User: The target is a putative anti-sigma regulatory factor, a serine/threonine protein kinase from Cyanophyceae.

Target sequence: MQSDFLIRQSSLQVTSDLKALETVLAWLEQFNHPDLTQETWWQYQVMVAEGFTNAARHAHQHLPTTTPILLEVHLYTQAIEIRIWDQGLPFDLPGKLADLLQQQPLLDPLEQESGRGLLFLHRLSDELSYSPVEPQGNCLLLRKYLVTAPAPYS

Starting nanobody, numbered sequentially: EVQLVESGGGLVQPGGSLRLSCAASGRTDSIYRMGWFRQAPGKGRELVASILVIGNIKYYPDSVEGRFTISRDNAKRMVYLQMNSLRAEDTAVYYCAADEEPFSPTDYDYWGQGTQVTVSS

In silico complex, binder last:
Amino acid sequence: MQSDFLIRQSSLQVTSDLKALETVLAWLEQFNHPDLTQETWWQYQVMVAEGFTNAARHAHQHLPTTTPILLEVHLYTQAIEIRIWDQGLPFDLPGKLADLLQQQPLLDPLEQESGRGLLFLHRLSDELSYSPVEPQGNCLLLRKYLVTAPAPYS
Amino acid sequence: EVQLVESGGGLVQPGGSLRLSCAASGRTDSIYRMGWFRQAPGKGRELVASILVIGNIKYYPDSVEGRFTISRDNAKRMVYLQMNSLRAEDTAVYYCAADEEPFSPTDYDYWGQGTQVTVSS
Repeated sequence: MQSDFLIRQSSLQVTSDLKALETVLAWLEQFNHPDLTQETWWQYQVMVAEGFTNAARHAHQHLPTTTPILLEVHLYTQAIEIRIWDQGLPFDLPGKLADLLQQQPLLDPLEQESGRGLLFLHRLSDELSYSPVEPQGNCLLLRKYLVTAPAPYS
Repeated sequence: EVQLVESGGGLVQPGGSLRLSCAASGRTDSIYRMGWFRQAPGKGRELVASILVIGNIKYYPDSVEGRFTISRDNAKRMVYLQMNSLRAEDTAVYYCAADEEPFSPTDYDYWGQGTQVTVSS
């Protein structure tokens, strides 16, 4: 694991209304930087958008749309960390992801939609965890390492 | 299924602009991603822009260097590609594409028939 220094940190609280995604993505713009490739920046936006949508649509599916979602981004010299707190019941996200990787064609429409987002988070993130927090809810942690790779060998 | 129809191609001088349009019809509710690809004579097909339904999140390869902008009008089921500061190397057939499961960077489910863009003095 590389040693990193924190460059920027910001937090945002929004409601569970899916329209709040526009506010979330506007807030995320402060983390864009000339040194990021368009691909890397796109990946951050997708990770945040799918993480937020998981909280709003899945974790809060039986909660009022006024239920808060907290987002926090830590940008380090060699990584980005995205944390998203929801107020939902405990959920085995790694187990659900494993099931999706094995049996995706058999899912119903609602489960298919949430499954696509989880598969994206899995593909885009170097590390993903979803853990219960006190006094209730869960924290989704997504980590992606910043790699300036040379051209790949043939 | 899903049908995609491009329009807006044509002849333009270097430095000029064009706006391509793509109309989607059929069963469009399952679409997760739409994109524009181009294929120049003697070259492979390459992605030049994509947009996700979620958040209208956009992606551009470095080759279009902030010159191209993709946008979507969900109510009209339209996707647009605004191409500015056009160069001779942008000459190609441009294809609209749509995808329901965006795990392949180049293997989209549905394709339009293409529209020619020619940039020449």

Advisor: All structures and outcomes here are computed predictions, and real binding may differ.

User: How should the binder mutant Lys58→Tyr + Tyr59→Leu rank against the start, our first reference?

Advisor: Below it in predicted binding. Tyr59 rests against target Gln38, Glu39 and Trp42, whereas leucine reaches only Gln38. Position 58 also loses its faint touch on Trp42, so either substitution could be responsible.

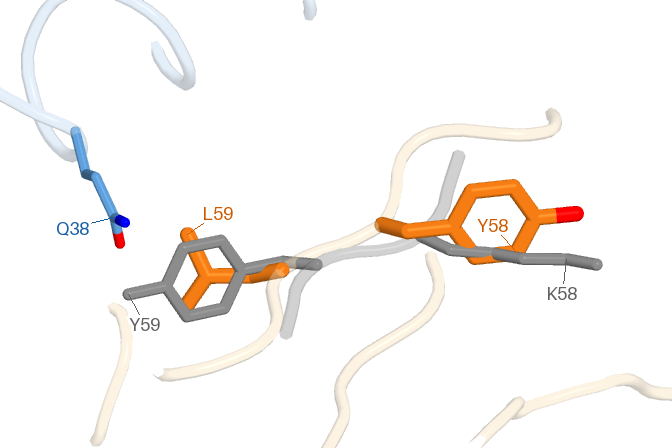
Lys58→Tyr + Tyr59→Leu near target Gln38, with the old binder overlaid on the new pose, old side chains gray, new ones orange and target residues blue. Only one of the repeated predictions is pictured each time, with dashes for its possible hydrogen bonds; some don't hold up in repeat predictions, and the text doesn't count them.

User: Is binding better after Tyr59→Trp + Glu101→Arg, or not?

Advisor: It's predicted to be far worse, and no reliable pose emerges. Tryptophan may fit tyrosine's site poorly, or the charge reversal may hurt, although binder Glu101 has no stable contact to lose.

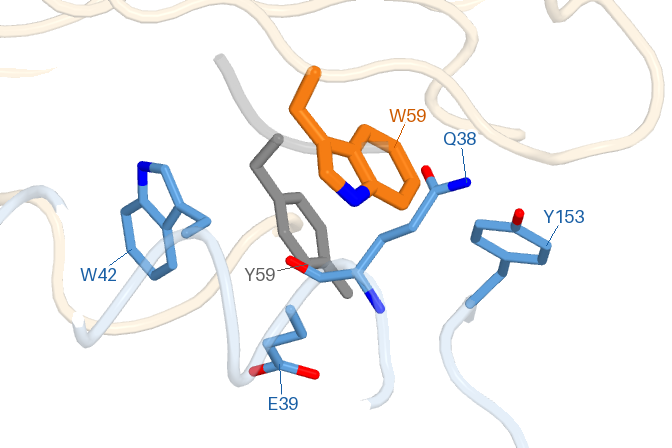
Tyr59→Trp beside target Gln38, Glu39 and Trp42.

User: Were the binder to carry Tyr32→Phe + Gly55→Thr, how would it fare?

Advisor: Likely far worse than the reference, with its placement uncertain. Phenylalanine lacks the hydroxyl for Tyr32's hydrogen bond to target Glu50, while threonine adds bulk where Gly55 grazes target Leu21 and Leu25. Either could matter.

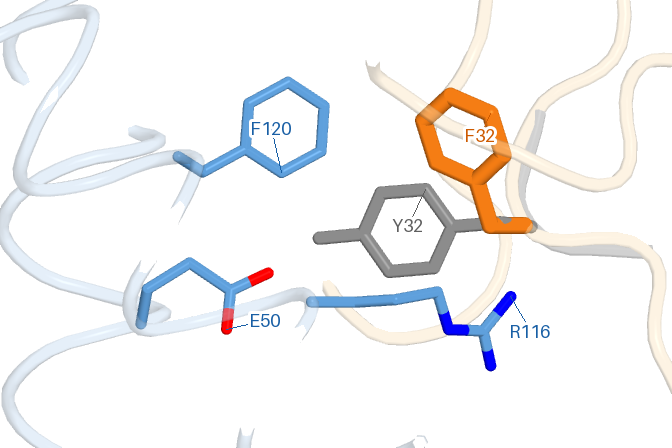
Tyr32→Phe overlaid on the earlier pose, with target Glu50, Arg116 and Phe120.

User: Any binding penalty from Leu52→Ala + Phe103→Ile?

Advisor: None; a gain is predicted, making this the reference. Ala52 only brushes target Trp42, and Ile103 keeps target Arg123 but loses the backbone hydrogen bond. Elsewhere, binder Tyr32 and Arg33 gain contacts with target Val46 and Trp42, and binder Glu101 forms a salt bridge to Arg123. Smaller side chains may let the loops resettle.

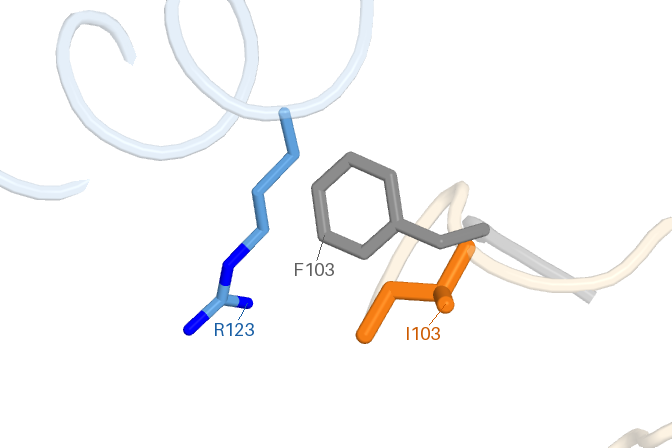
Phe103→Ile beside target Arg123, with the old binder overlaid on the new pose.

User: With Ile54→His, would the binder hold on more firmly?

Advisor: No, far less firmly by prediction, with no dependable pose. Ile54 lies against target Ala49 and Glu50, a spot that may not accept a more polar ring.

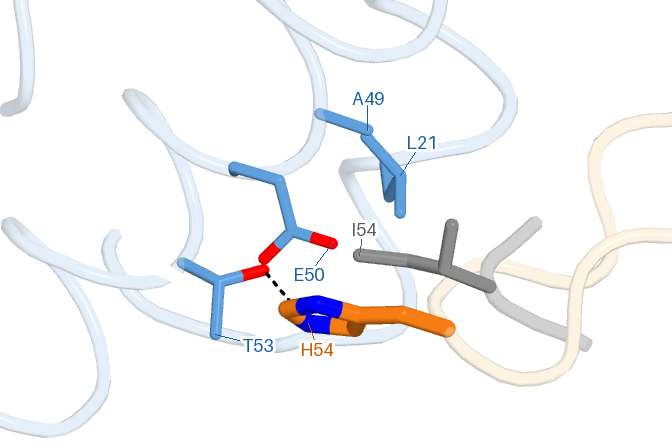
Ile54→His among target Leu21, Ala49, Glu50 and Thr53.

User: Where should Gly55→Trp rank?

Advisor: Far below the reference in predicted binding. Unlike glycine, tryptophan packs against target Leu21, Ala49 and Glu50 and hydrogen-bonds to Thr53. However, binder Ile54 loses Ala49 and Glu50, suggesting that the ring displaces a more useful neighbor.

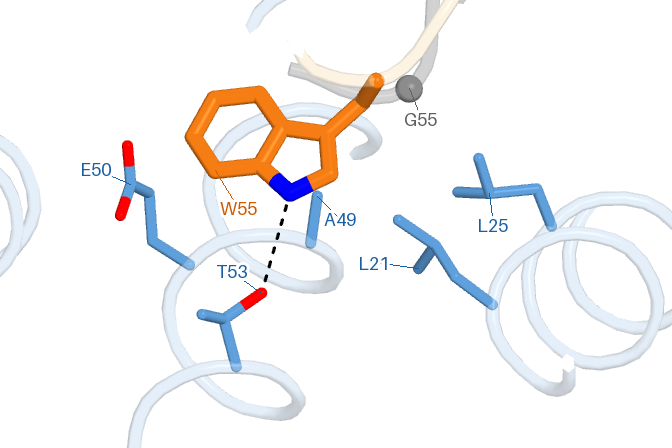
Gly55→Trp among target Leu21, Ala49, Glu50 and Thr53.

User: Does Lys58→Asn improve binding, or not?

Advisor: No, it's predicted to be worse. Lysine skims target Trp42 and Gln45, and asparagine only Trp42. Such faint contacts don't explain the drop.

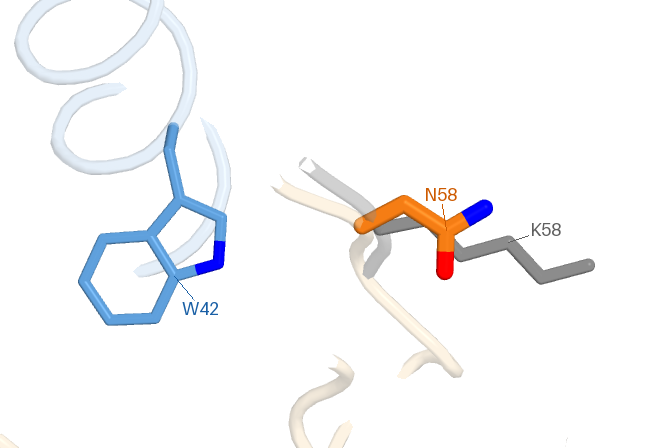
Lys58→Asn near target Trp42.

User: How would a binder carrying Pro105→Leu fare?

Advisor: Likely better, and it becomes the reference. Proline meets only target Glu39, while leucine also reaches Gln38 and Trp42, plausibly burying more nonpolar surface. Binder Pro102 gains target Val46, and binder Ile103 gains target Leu124 and a backbone hydrogen bond to Gln43, though binder Asp62 loses its bond to Gln38.

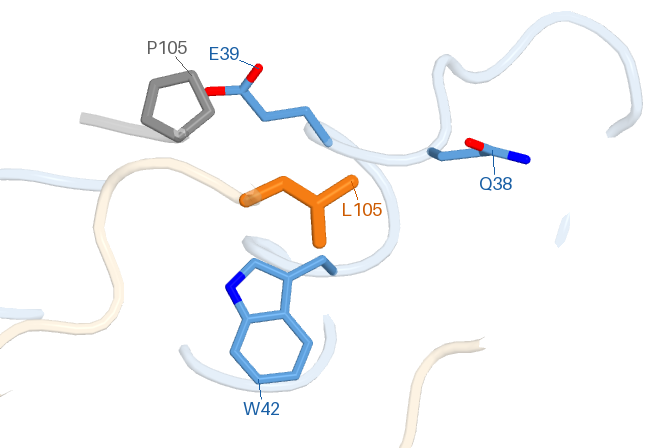
Pro105→Leu beside target Gln38, Glu39 and Trp42.

User: Any penalty from Leu105→Pro + Thr106→Asp?

Advisor: Yes, a large predicted one. Proline again touches only target Glu39, and the loop loses its contacts with target Val46 and Gln43. Binder position 106 makes no lasting contact either way, so aspartate's share is unclear.

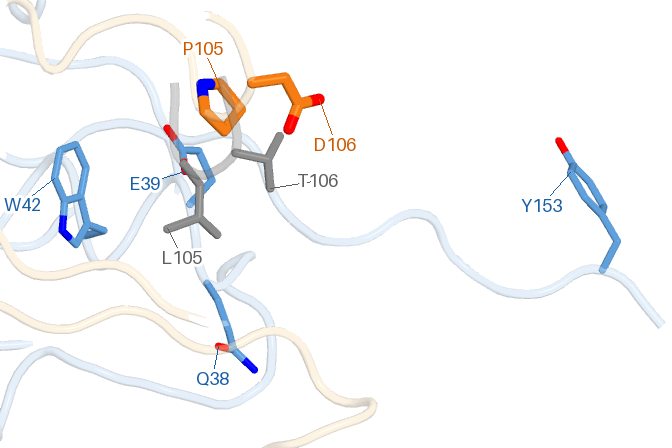
Leu105→Pro + Thr106→Asp with target Gln38, Glu39 and Trp42.

User: Would Pro102→Val + Leu105→Val give a firmer hold?

Advisor: No, a much weaker one is expected. Position 102 loses target Val46 and a backbone hydrogen bond to Trp42, and the shorter Val105 retains only target Glu39. Proline's rigidity and leucine's reach may both count.

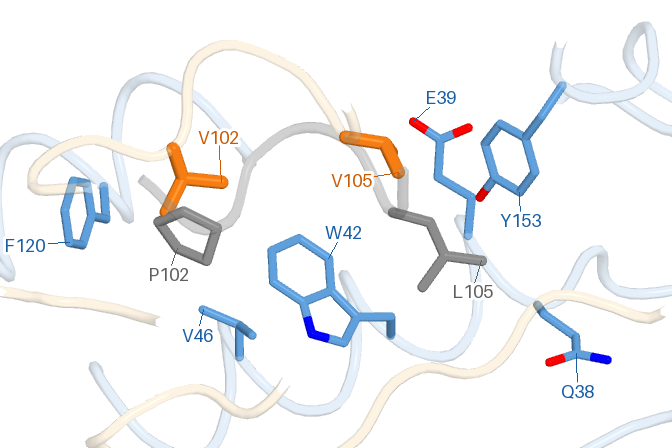
Pro102→Val + Leu105→Val with target Glu39, Trp42, Val46 and Phe120.

User: How should Arg33→Leu + Ala52→Val rank?

Advisor: Above the reference in predicted binding, so it takes over. Both positions still contact target Trp42, and Val52 adds target Val46, a nonpolar patch that plausibly suits these side chains. Binder Ile54 and Ile103 gain target Thr53 and Phe120 respectively, while binder Tyr32 leaves target Glu50.

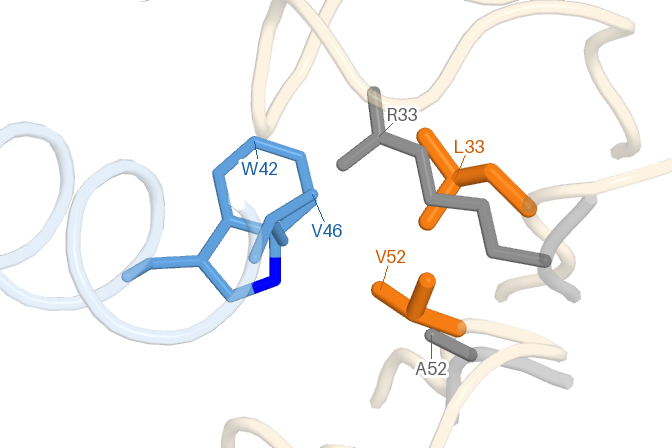
Arg33→Leu + Ala52→Val beside target Trp42 and Val46.

User: Is binding better after Ser30→Lys + Tyr32→Ser, or not?

Advisor: Not better; it's predicted to be about unchanged. Position 30 keeps its backbone hydrogen bond to target Arg116. Ser32 gives up tyrosine's packing against target Arg116 and Phe120 but hydrogen-bonds to Arg116, perhaps compensating. The reference stays.

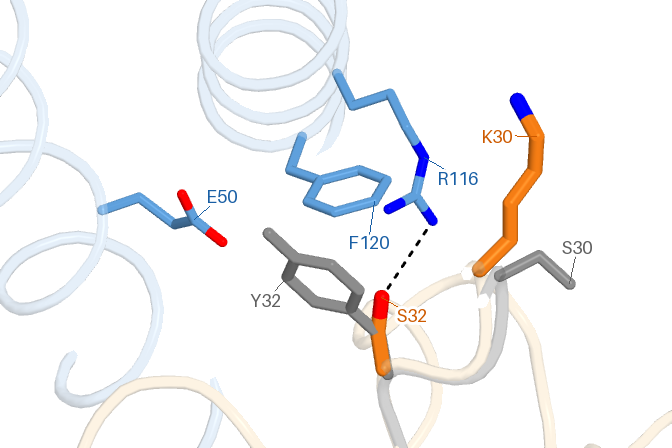
Ser30→Lys + Tyr32→Ser with target Glu50, Arg116 and Phe120.

User: Were the binder to carry Leu33→Arg, how would it do?

Advisor: Likely far worse. Arginine still meets target Trp42, but binder Val52 and Pro102 lose target Val46, and binder Ile103 loses target Phe120. This reversal isolates Leu33's value alongside Val52: a compact, uncharged residue seems to help its neighbors seat.

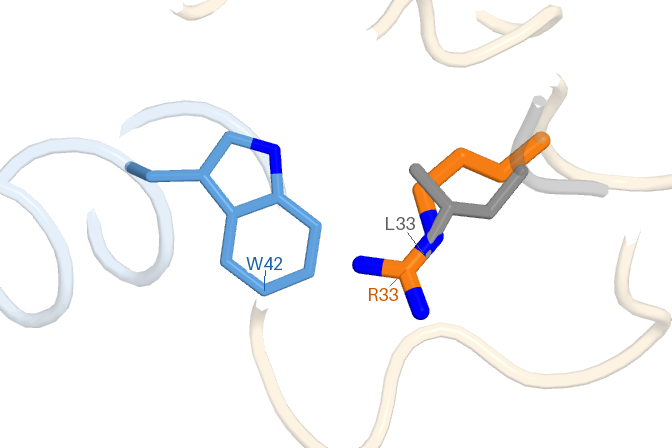
Leu33→Arg beside target Trp42.

User: Any cost to binding from Val52→Met + Ile54→Phe?

Advisor: Yes, a heavy one is predicted. Met52 keeps target Val46 but loses Trp42. Phe54 merely grazes target Leu21 and Thr53, where isoleucine sits against Ala49, Glu50 and Thr53. One or both may be too bulky.

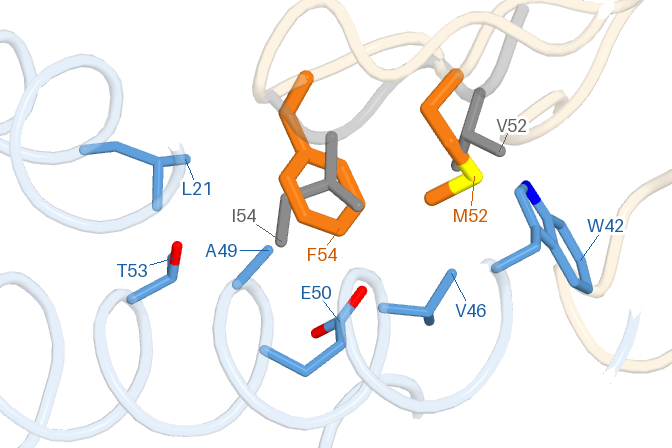
Val52→Met + Ile54→Phe with target Trp42, Val46, Ala49, Glu50 and Thr53.

User: Would the binder grip more firmly with Leu33→Met + Glu100→Tyr?

Advisor: No, about as firmly in the predictions, so the reference stands. Met33 keeps target Trp42, and Tyr100 keeps the backbone bond to target Arg116 while adding Leu110. Binder Arg27 gains a salt bridge to target Asp108, but binder Ile103 loses target Gln43, Phe120 and Leu124, possibly canceling the gains.

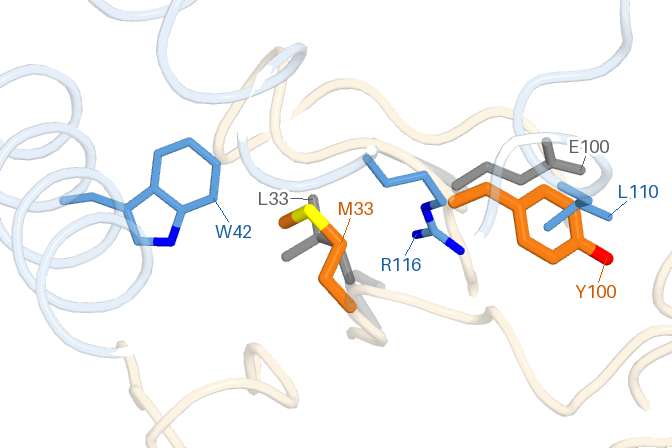
Leu33→Met + Glu100→Tyr with target Trp42, Leu110 and Arg116.

User: How should Ile57→Gln rank?

Advisor: Far below the reference in predicted binding, without a trustworthy pose. Ile57 nestles against target Leu25, Gln45 and Val46, a largely nonpolar site that probably suits a polar amide poorly.

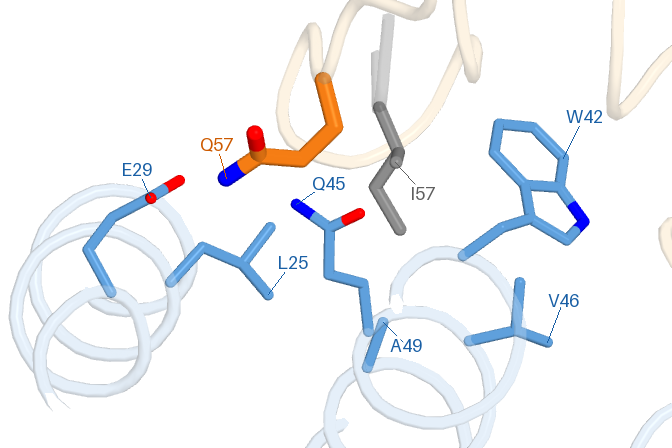
Ile57→Gln among target Leu25, Trp42, Gln45 and Val46.

User: Which design comes out best?

Advisor: The one carrying Arg33→Leu + Leu52→Val + Phe103→Ile + Pro105→Leu. It is predicted to bind far better than the start, with a confidently modelled interface.

Final sequence: EVQLVESGGGLVQPGGSLRLSCAASGRTDSIYLMGWFRQAPGKGRELVASIVVIGNIKYYPDSVEGRFTISRDNAKRMVYLQMNSLRAEDTAVYYCAADEEPISLTDYDYWGQGTQVTVSS

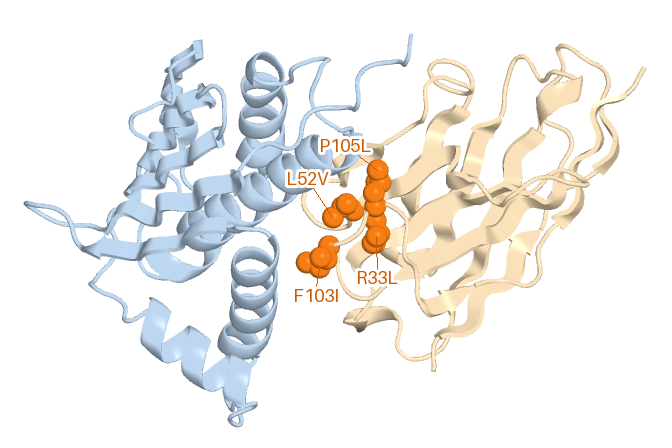
The final complex, with the target pale blue, the binder pale orange and side chains that differ from the start as orange spheres.

User: What does this target want from a binder?

Advisor: The predictions favor medium-sized aliphatic side chains on its helices. Binder Leu33, Val52 and Leu105 surround target Trp42, with the clearest evidence for the two leucines. Binder Ile54 covers target Ala49, Glu50 and Thr53, and binder Ile57 covers target Leu25, Gln45 and Val46. Binder Pro102 and Ile103 extend the packing to target Phe120.

The favored design also has a salt bridge from binder Glu101 to target Arg123, and backbone hydrogen bonds to target Arg116 from binder positions 30 and 100, where side chains appear more negotiable.

The predictions argue against polar replacements at binder positions 54 and 57, arginine at 33 alongside Val52, tryptophan at 55 and asparagine at 58. Paired substitutions also caution against enlarging 52 and 54, shortening 105, or replacing Tyr59 or Pro102. Extra contacts seem to help little when they unseat existing packing.